# Building a Binder Around F87

F87 is the residue to know on this target. It is a large aromatic side chain that sits in a helix yet is open to a partner, and seven side chains of the starting binder rest against it. The target is a low molecular weight protein tyrosine phosphatase from Bacillota, one of a family of enzymes that remove phosphate from tyrosine.

The binder is a 91-residue minibinder that uses two helices. Helix 1 runs from the target's I35–Q38 loop past F87 towards G68. Helix 2 covers F87 from the other side and reaches G83, M86 and D110. Below, edits are tried one after another, each on the best design so far, called the working design. Nothing here has been tested in a lab: the structures are predicted, and each effect is called from a structure prediction model's own scoring of the interface.

Target sequence: MKILLVCTGNTCRSPMAEGILKRLLPDCDISSAGIATQDGLSASENALLAMSEIGIDISAHKSRRISGDDAQNSDLILCMTRGHKMFFNNVKGNTFTLGEFAGVDEEVSDPYGAELDEYRACRDQLQRLLEIIAEKIKTQE

Starting design, the first working design: SRVKNRLASLYDFGMEMYAESSAEVREDLLRSMAEFFFVIAERHGATLEEALEILREIAEEEREKNEFGLSDEDWDEAYDYIADYLRENFQ

Computed backbone of the complex, before any changes:
Amino acid sequence: MKILLVCTGNTCRSPMAEGILKRLLPDCDISSAGIATQDGLSASENALLAMSEIGIDISAHKSRRISGDDAQNSDLILCMTRGHKMFFNNVKGNTFTLGEFAGVDEEVSDPYGAELDEYRACRDQLQRLLEIIAEKIKTQE
Amino acid sequence: SRVKNRLASLYDFGMEMYAESSAEVREDLLRSMAEFFFVIAERHGATLEEALEILREIAEEEREKNEFGLSDEDWDEAYDYIADYLRENFQ
């Protein structure tokens, strides 16, 4: 199962989400991309620090621009916000925000430019949502 | 510039998805493109004039490539929508 996580820059939210979801679903093909970024950027320092605190090393992460092929080739597309989701035509019915897929009414706000505590809050939100998502995926298989 | 590269990435992907979308989806897509364009430009500290110049440069480059087979009307609609959004929101 190929799962694509989408945010804006692919340096904060989606790299953290990718790290968490890879740990929860080690048998899935999990990647992330950004709708407005350059290839090859490192994850932000605060994302690296926040993730290391829960034992997840994302230091090898390099940002990637999303493509139409990613949209076509993914089994599931999980977006941080409704705005990100609007970029996908959802013909296959496989595109959701994290909150929509988890069955809760929330979006994952951009921590960019904030202090480490904001990244910790974002990480904790992602962990909670992705635990629900991972369980849903496991029980639907 | 770094901000121009980010905005070009946004515009390129947005127009790729626009070309594959039905008419009823296209306006929501343009609104999301415009909203992200504005937020990214504003966060960079761009003025309205600078944001419009960046948009013009990107739109010209993408239209010349026309990798997605869009009509002149499609390119004009997208450009006008985003430019109007910027003018309304940079106040």

## Two helices over F87

Problem: F13 sits mid-way along the binder's helix 1. Can a flexible, non-aromatic side chain do its job, as in F13M?

Solution: F13M underperforms in silico, and the working design stays. F13 packs against the target's I35, I66, S67, F87 and F88. With M13 the model no longer settles on a placement, so no new contacts can be read. Methionine is greasy too, so the loss of the aromatic ring is a likely reason.

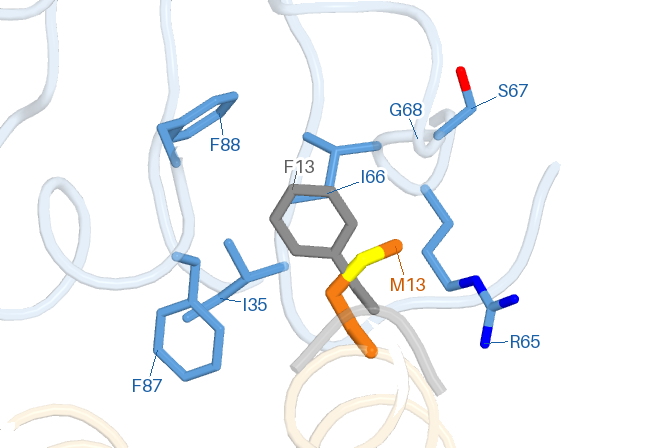
F13M in close-up, old side chain gray and new one orange, with target residues I66, S67, F87 and F88 among those in blue. These views use one predicted model apiece and draw its polar contacts as dashes; the text counts only contacts that most of the models share.

Problem: S32 is a small residue on the binder's helix 2. What happens if it gains a negative charge, as in S32D?

Solution: Predicted binding is greatly reduced, so S32 is kept. The serine packs on the target's M86 and F87, while the D32 variant has no reliable modelled pose. A charge placed beside two greasy side chains probably costs more than it returns.

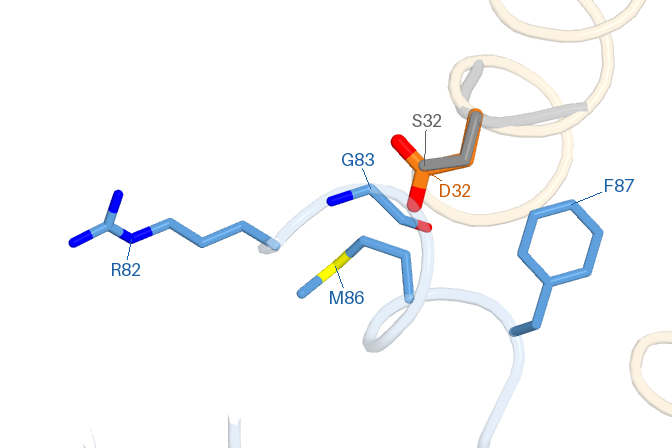
S32D laid onto the earlier design's pose, near target residues G83, M86 and F87.

## The I35–Q38 loop

Problem: S9 on the binder's helix 1 faces this target loop. Could a long, positive side chain serve there, as in S9R?

Solution: S9R is less likely to bind, by the model, and is not carried forward. S9 hydrogen-bonds to the backbone of the target's I35 and T37 and packs on A36 and R65. None of this can be confirmed for R9, whose placement is uncertain. Arginine is much bigger, and it brings a positive charge close to the target's own R65, which may explain the drop.

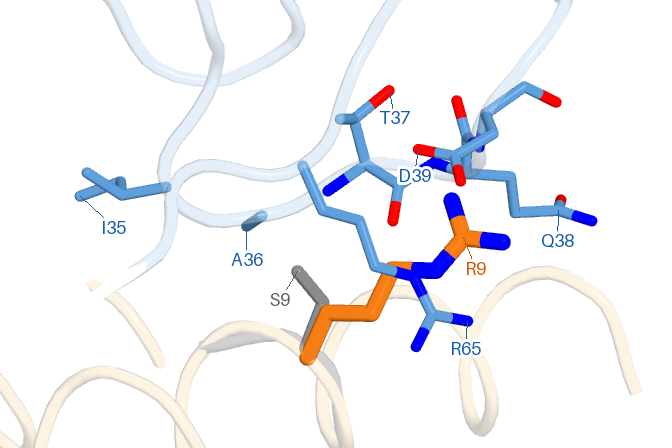
S9R laid onto the earlier design's pose, near target residues I35, A36, T37 and R65.

## Helix 2 at G83 and F87

Problem: F36 lies further along the binder's helix 2. Does F36M, which keeps the bulk but not the ring, hold up?

Solution: F36M is expected to reduce affinity, and F36 stays. The phenylalanine packs on the target's I35, G83, H84 and F87. The model offers no dependable pose for M36. As methionine is also large and nonpolar, the missing ring is the likelier cause.

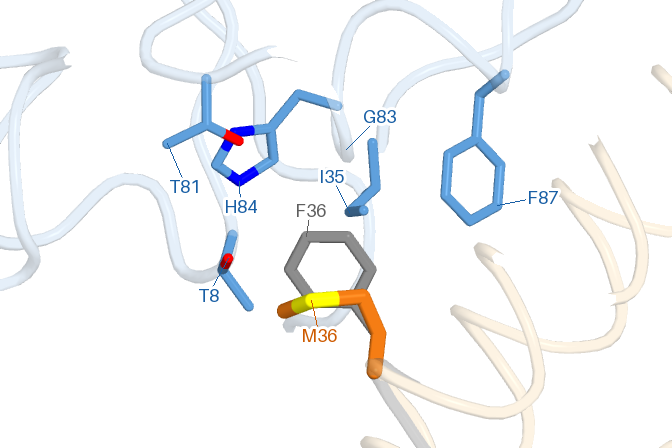
F36M laid onto the earlier design's pose, near target residues I35, G83, H84 and F87.

Problem: What if the same position is cut back to a methyl group, as in F36A?

Solution: This edit also underperforms in silico, leaving the working design as it was. The contacts at stake are the same four, and the pose with A36 is again unclear. Alanine has neither the ring nor the size to fill the space F36 occupies, which fits the result.

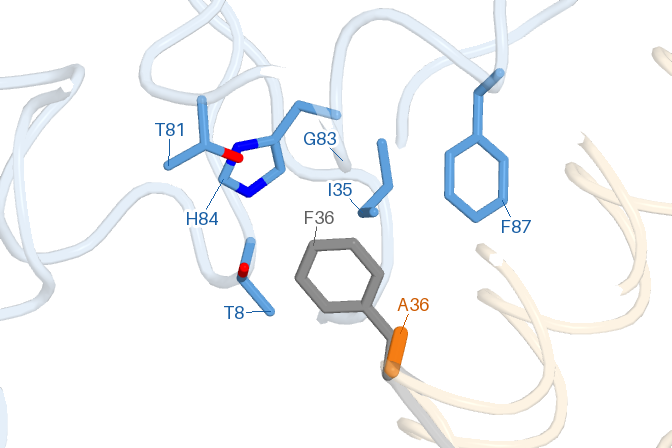
F36A laid onto the earlier design's pose, near target residues I35, G83, H84 and F87.

Problem: M33, one helical step before F36, also faces the target. Would a larger aromatic side chain be an upgrade, as in M33W?

Solution: Predicted binding is reduced, and M33 remains. M33 packs on the target's F87, whereas W33 leaves the model without a confident arrangement. Tryptophan is bulkier and stiffer than methionine, so it may simply not fit between the helices and F87.

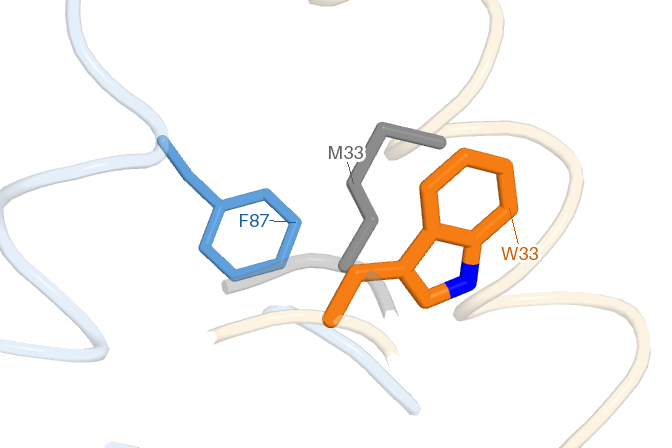
M33W in close-up, beside target residue F87.

## Helix 1 at F87 and I35

Problem: Back on the binder's helix 1, F13Y keeps the ring and adds a hydroxyl group. Is that tolerated?

Solution: The variant is less likely to bind, by the model, so F13 stays. The original ring packs on the target's I35, I66, S67, F87 and F88, and no trustworthy pose shows what Y13 does instead. The added polar group probably suits this largely greasy setting poorly.

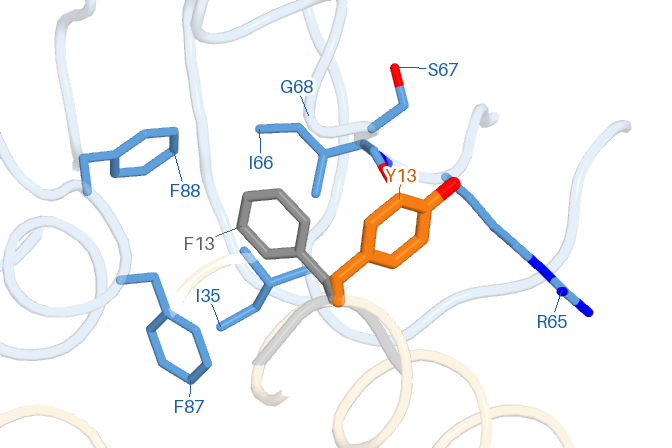
F13Y laid onto the earlier design's pose, near target residues I35, I66, S67, F87 and F88.

Problem: L10 sits one turn before F13. Does more bulk help there, as in L10F?

Solution: L10F underperforms in silico and is dropped. L10 packs on the target's I35, A36 and F87, and its backbone hydrogen-bonds with the backbone of I35. For F10 the predicted placement is not firm enough to interpret. A ring larger than leucine may crowd a close-fitting stretch.

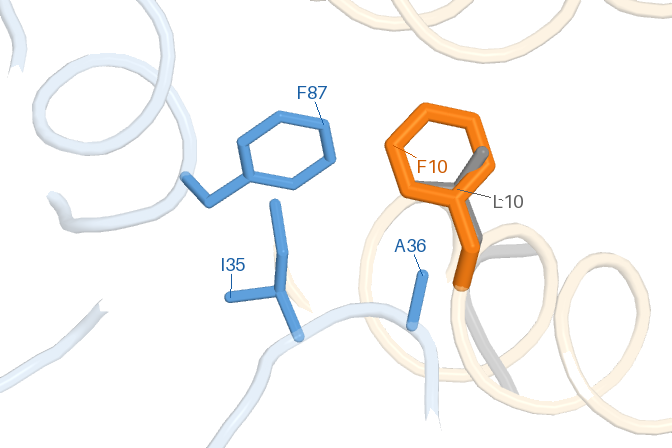
L10F in close-up, near target residues I35, A36 and F87.

## The binder's first residues and helix 3

Problem: R2, near the start of the binder's helix 1, lies at the edge of the interface. What does R2I do, trading charge for a greasy side chain?

Solution: R2I strongly outperforms in silico and becomes the working design. The local contacts don't explain so large a gain: R2 only grazes the target's Q38 and L41, and I2 only grazes Q38. Elsewhere, S32 now hydrogen-bonds to the backbone of the target's G83, but whether that drives the improvement is unknown.

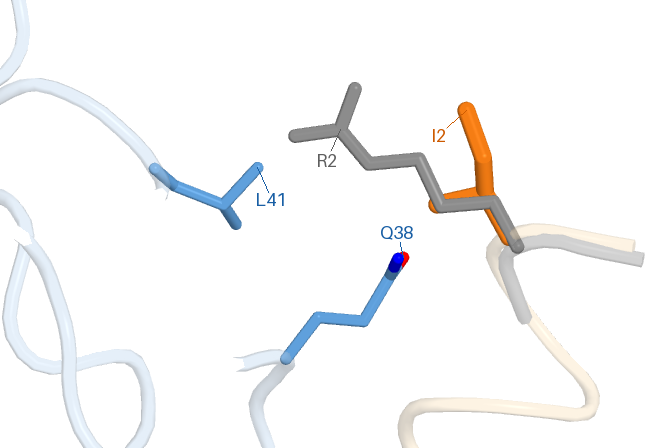
R2I in close-up, near target residues Q38 and L41.

Problem: E53 is on the binder's helix 3. Does its negative charge matter, or will E53Q do as well?

Solution: Predicted binding is essentially unchanged, and the working design keeps E53. Neither side chain has a lasting contact with the target, so a neutral result is no surprise.

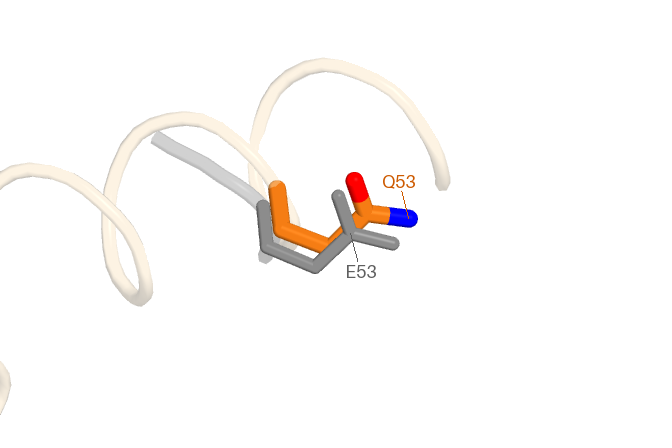
E53Q in close-up, with no target residue near enough to be drawn.

## The T8 and A36 side

Problem: I40 on the binder's helix 2 skims the target. Can I40F turn that into a fuller contact?

Solution: I40F is expected to reduce affinity by a wide margin, so I40 is retained. The isoleucine has slight contact with the target's T8 and A36, and F40 has none that lasts. R6 gains packing on T37 and R43 on Y112, but N5 loses Q38 and M17 loses F87. The larger ring may push the helices out of their best positions.

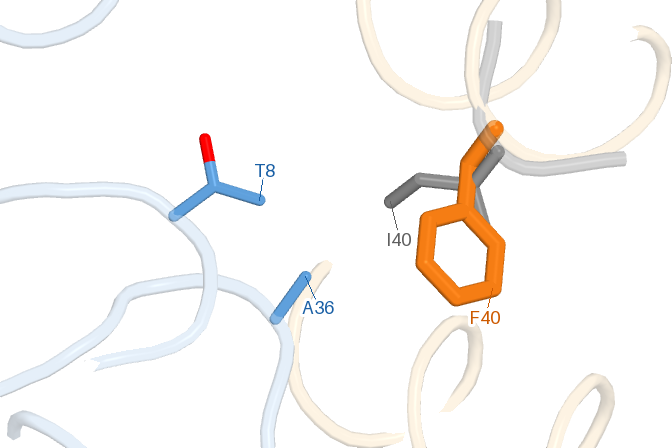
I40F in close-up, near target residues T8 and A36.

Problem: R6, on the binder's helix 1, is positively charged. Does this spot need the charge, or will R6Q serve?

Solution: R6Q leaves predicted binding about the same and is not adopted. Both side chains hydrogen-bond to the backbone of the target's A36 and pack on that residue; R43 also picks up packing on Y112. A polar side chain appears to be enough here, without the charge.

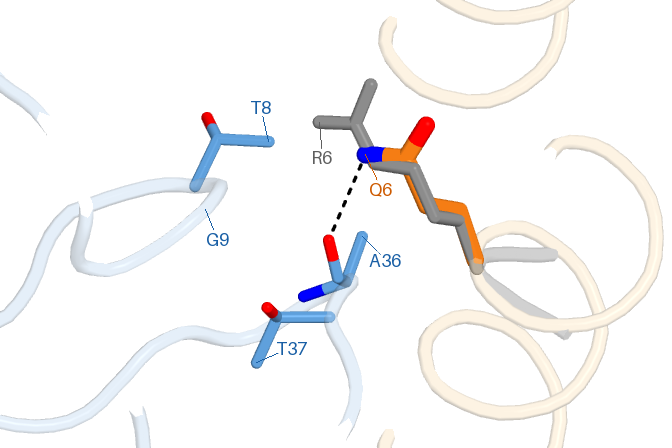
R6Q in close-up, near target residues T8, G9, A36 and T37.

## From G83 to N89

Problem: Position 36 on the binder's helix 2 has a polar option too. How does F36N fare?

Solution: F36N falls far behind in silico, and F36 stays. F36 packs on the target's I35, G83, H84 and F87, while N36 yields no settled pose. Asparagine is smaller, polar and lacks a ring, a poor match for F87.

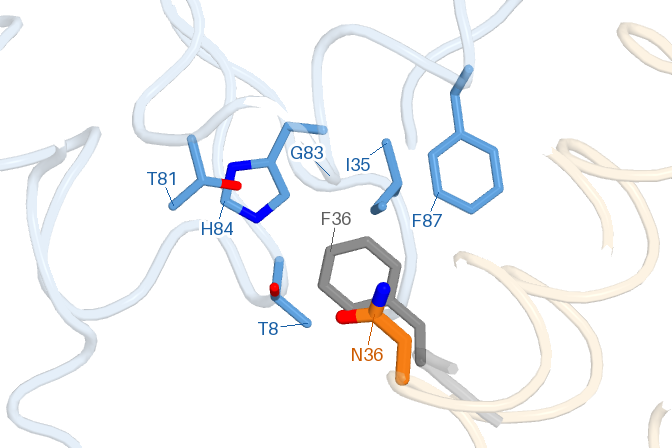
F36N in close-up, near target residues I35, G83, H84 and F87.

Problem: S21 is in the loop joining the binder's helices 1 and 2. What does a long, greasy side chain do there, as in S21M?

Solution: S21M is more likely to bind, by the model, and joins R2I in the working design. S21 hardly meets the target's N89, whereas M21 packs on F87, F88 and N89. S32 also gains packing on G83. Extra greasy surface against two phenylalanines is a plausible source of the gain.

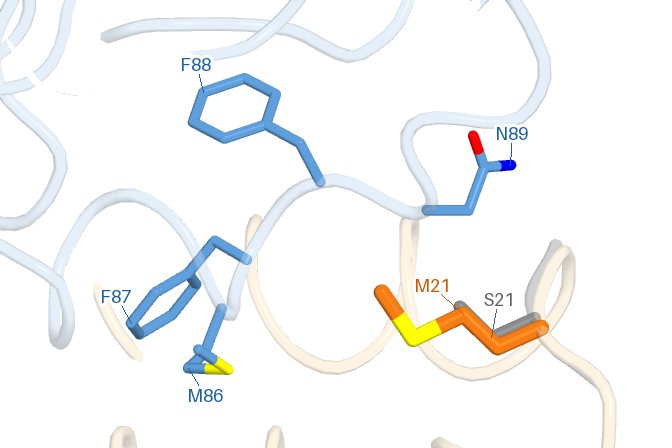
S21M in close-up, near target residues M86, F87, F88 and N89.

Problem: With R2I and S21M in place, does F13Y on helix 1 behave differently?

Solution: Predicted binding is still reduced, and F13 is kept. This time the pose is readable. Y13 packs on the target's I66, S67 and F87 and hydrogen-bonds to the backbone of F87, but it loses I35 and F88. S32 gains M86, while R6 loses its packing on A36 and M17 loses F87. One new hydrogen bond seems not to repay the lost packing.

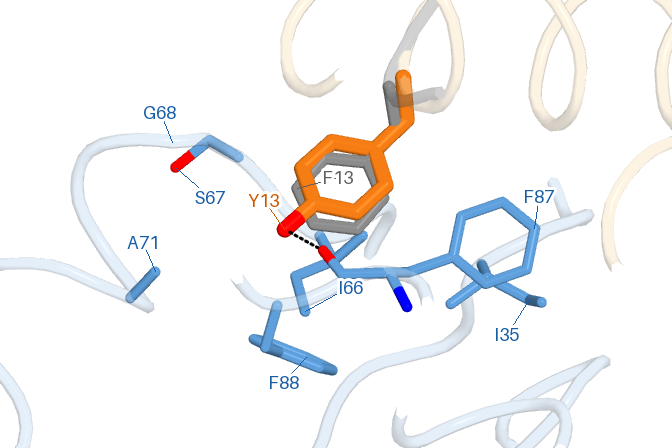
F13Y in close-up, near target residues I35, I66, S67, F87 and F88.

## Both helices, once more

Problem: S9 faces the I35–Q38 loop from helix 1. Is a negative charge welcome there, as in S9E?

Solution: S9E is far less likely to bind, by the model, and is rejected. S9's hydrogen bonds to the backbone of I35 and T37, and its packing on A36 and R65, all disappear. The binder takes up a different pose, with E9 against M86. Glutamate is larger than serine as well as charged, and size may be the main trouble.

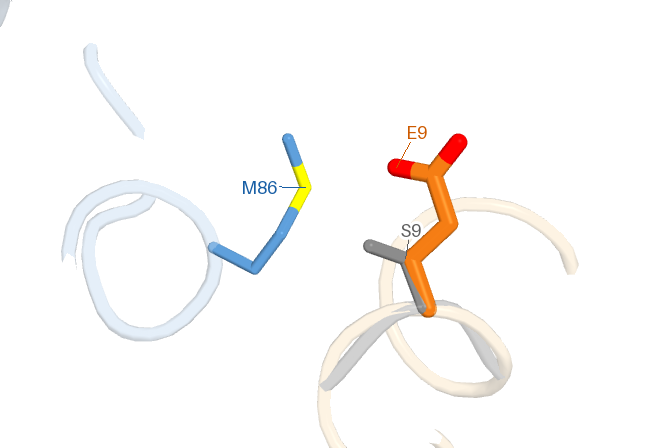
S9E in the new pose, with the old binder laid onto it, near target residue M86.

Problem: F38 is on the binder's helix 2. Does F38I, a smaller greasy side chain, change anything?

Solution: The model sees no real difference, and F38 remains. Neither residue has a steady target contact. S32 gains packing on M86 and R6 loses its packing on A36, with no clear net effect.

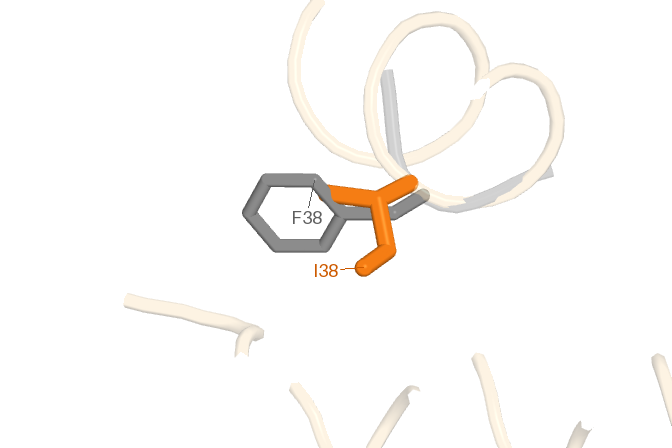
F38I in close-up, with no target residue near enough to be drawn.

Problem: Does R6Q matter more now that the working design carries S21M?

Solution: Predicted affinity holds level, so R6 stays. As before, arginine and glutamine each hydrogen-bond to the backbone of the target's A36 and pack on it, which suggests that the two are interchangeable here.

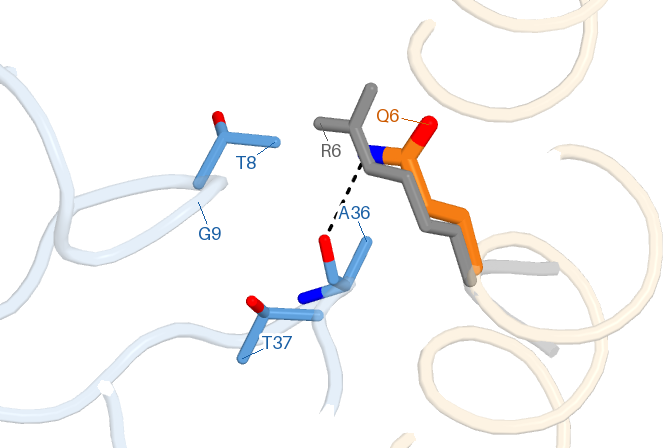
R6Q in close-up, near target residues T8, G9, A36 and T37.

Problem: D28 opens the binder's helix 2 side of the interface. Does one more carbon matter, as in D28E?

Solution: D28E performs on a par with the working design and is not taken up. Both residues pack on the target's M86, and both carry the same negative charge, so little has changed.

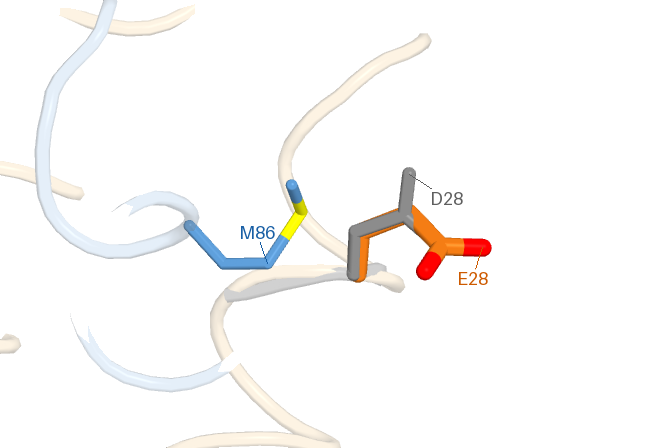
D28E in close-up, near target residue M86.

## The best design

The best design overall is the start plus R2I and S21M, and its predicted binding is far better than that of the start.

Final design: SIVKNRLASLYDFGMEMYAEMSAEVREDLLRSMAEFFFVIAERHGATLEEALEILREIAEEEREKNEFGLSDEDWDEAYDYIADYLRENFQ

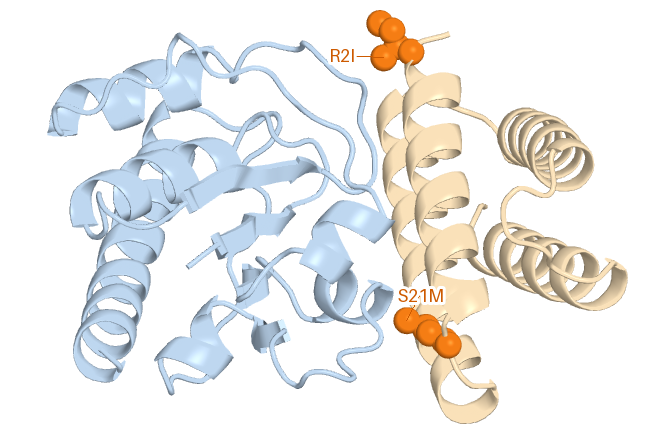
The whole final complex, target pale blue and binder pale orange, with the changed side chains at positions 2 and 21 as orange spheres.

## What this target wants from a binder

The predictions favor a greasy, closely fitted surface around F87. On the binder, F13 and F36 carry much of it, and both look best as phenylalanine. Methionine falls short at each, tyrosine falls short at 13, and alanine and asparagine fall short at 36. L10 and M33 also meet F87, and the one larger aromatic tried at each is predicted to be worse. Position 21 favors methionine over serine, with its reach to F87, F88 and N89.

The I35–Q38 loop favors small or polar partners that can hydrogen-bond to its backbone. Serine suits position 9, where both large, charged replacements do worse. At position 6, arginine and glutamine do equally well. Serine also suits position 32, where aspartate is strongly disfavored.

At the margins, isoleucine at position 2 is strongly favored for reasons the contacts don't show, and phenylalanine at 40 does harm despite the slight contact there. Positions 38 and 53, which don't touch the target, accept the changes tried. On these predictions, the things to avoid are charge beside F87 and M86, extra bulk where the helices already fit closely, and polar or non-aromatic stand-ins for F13 and F36.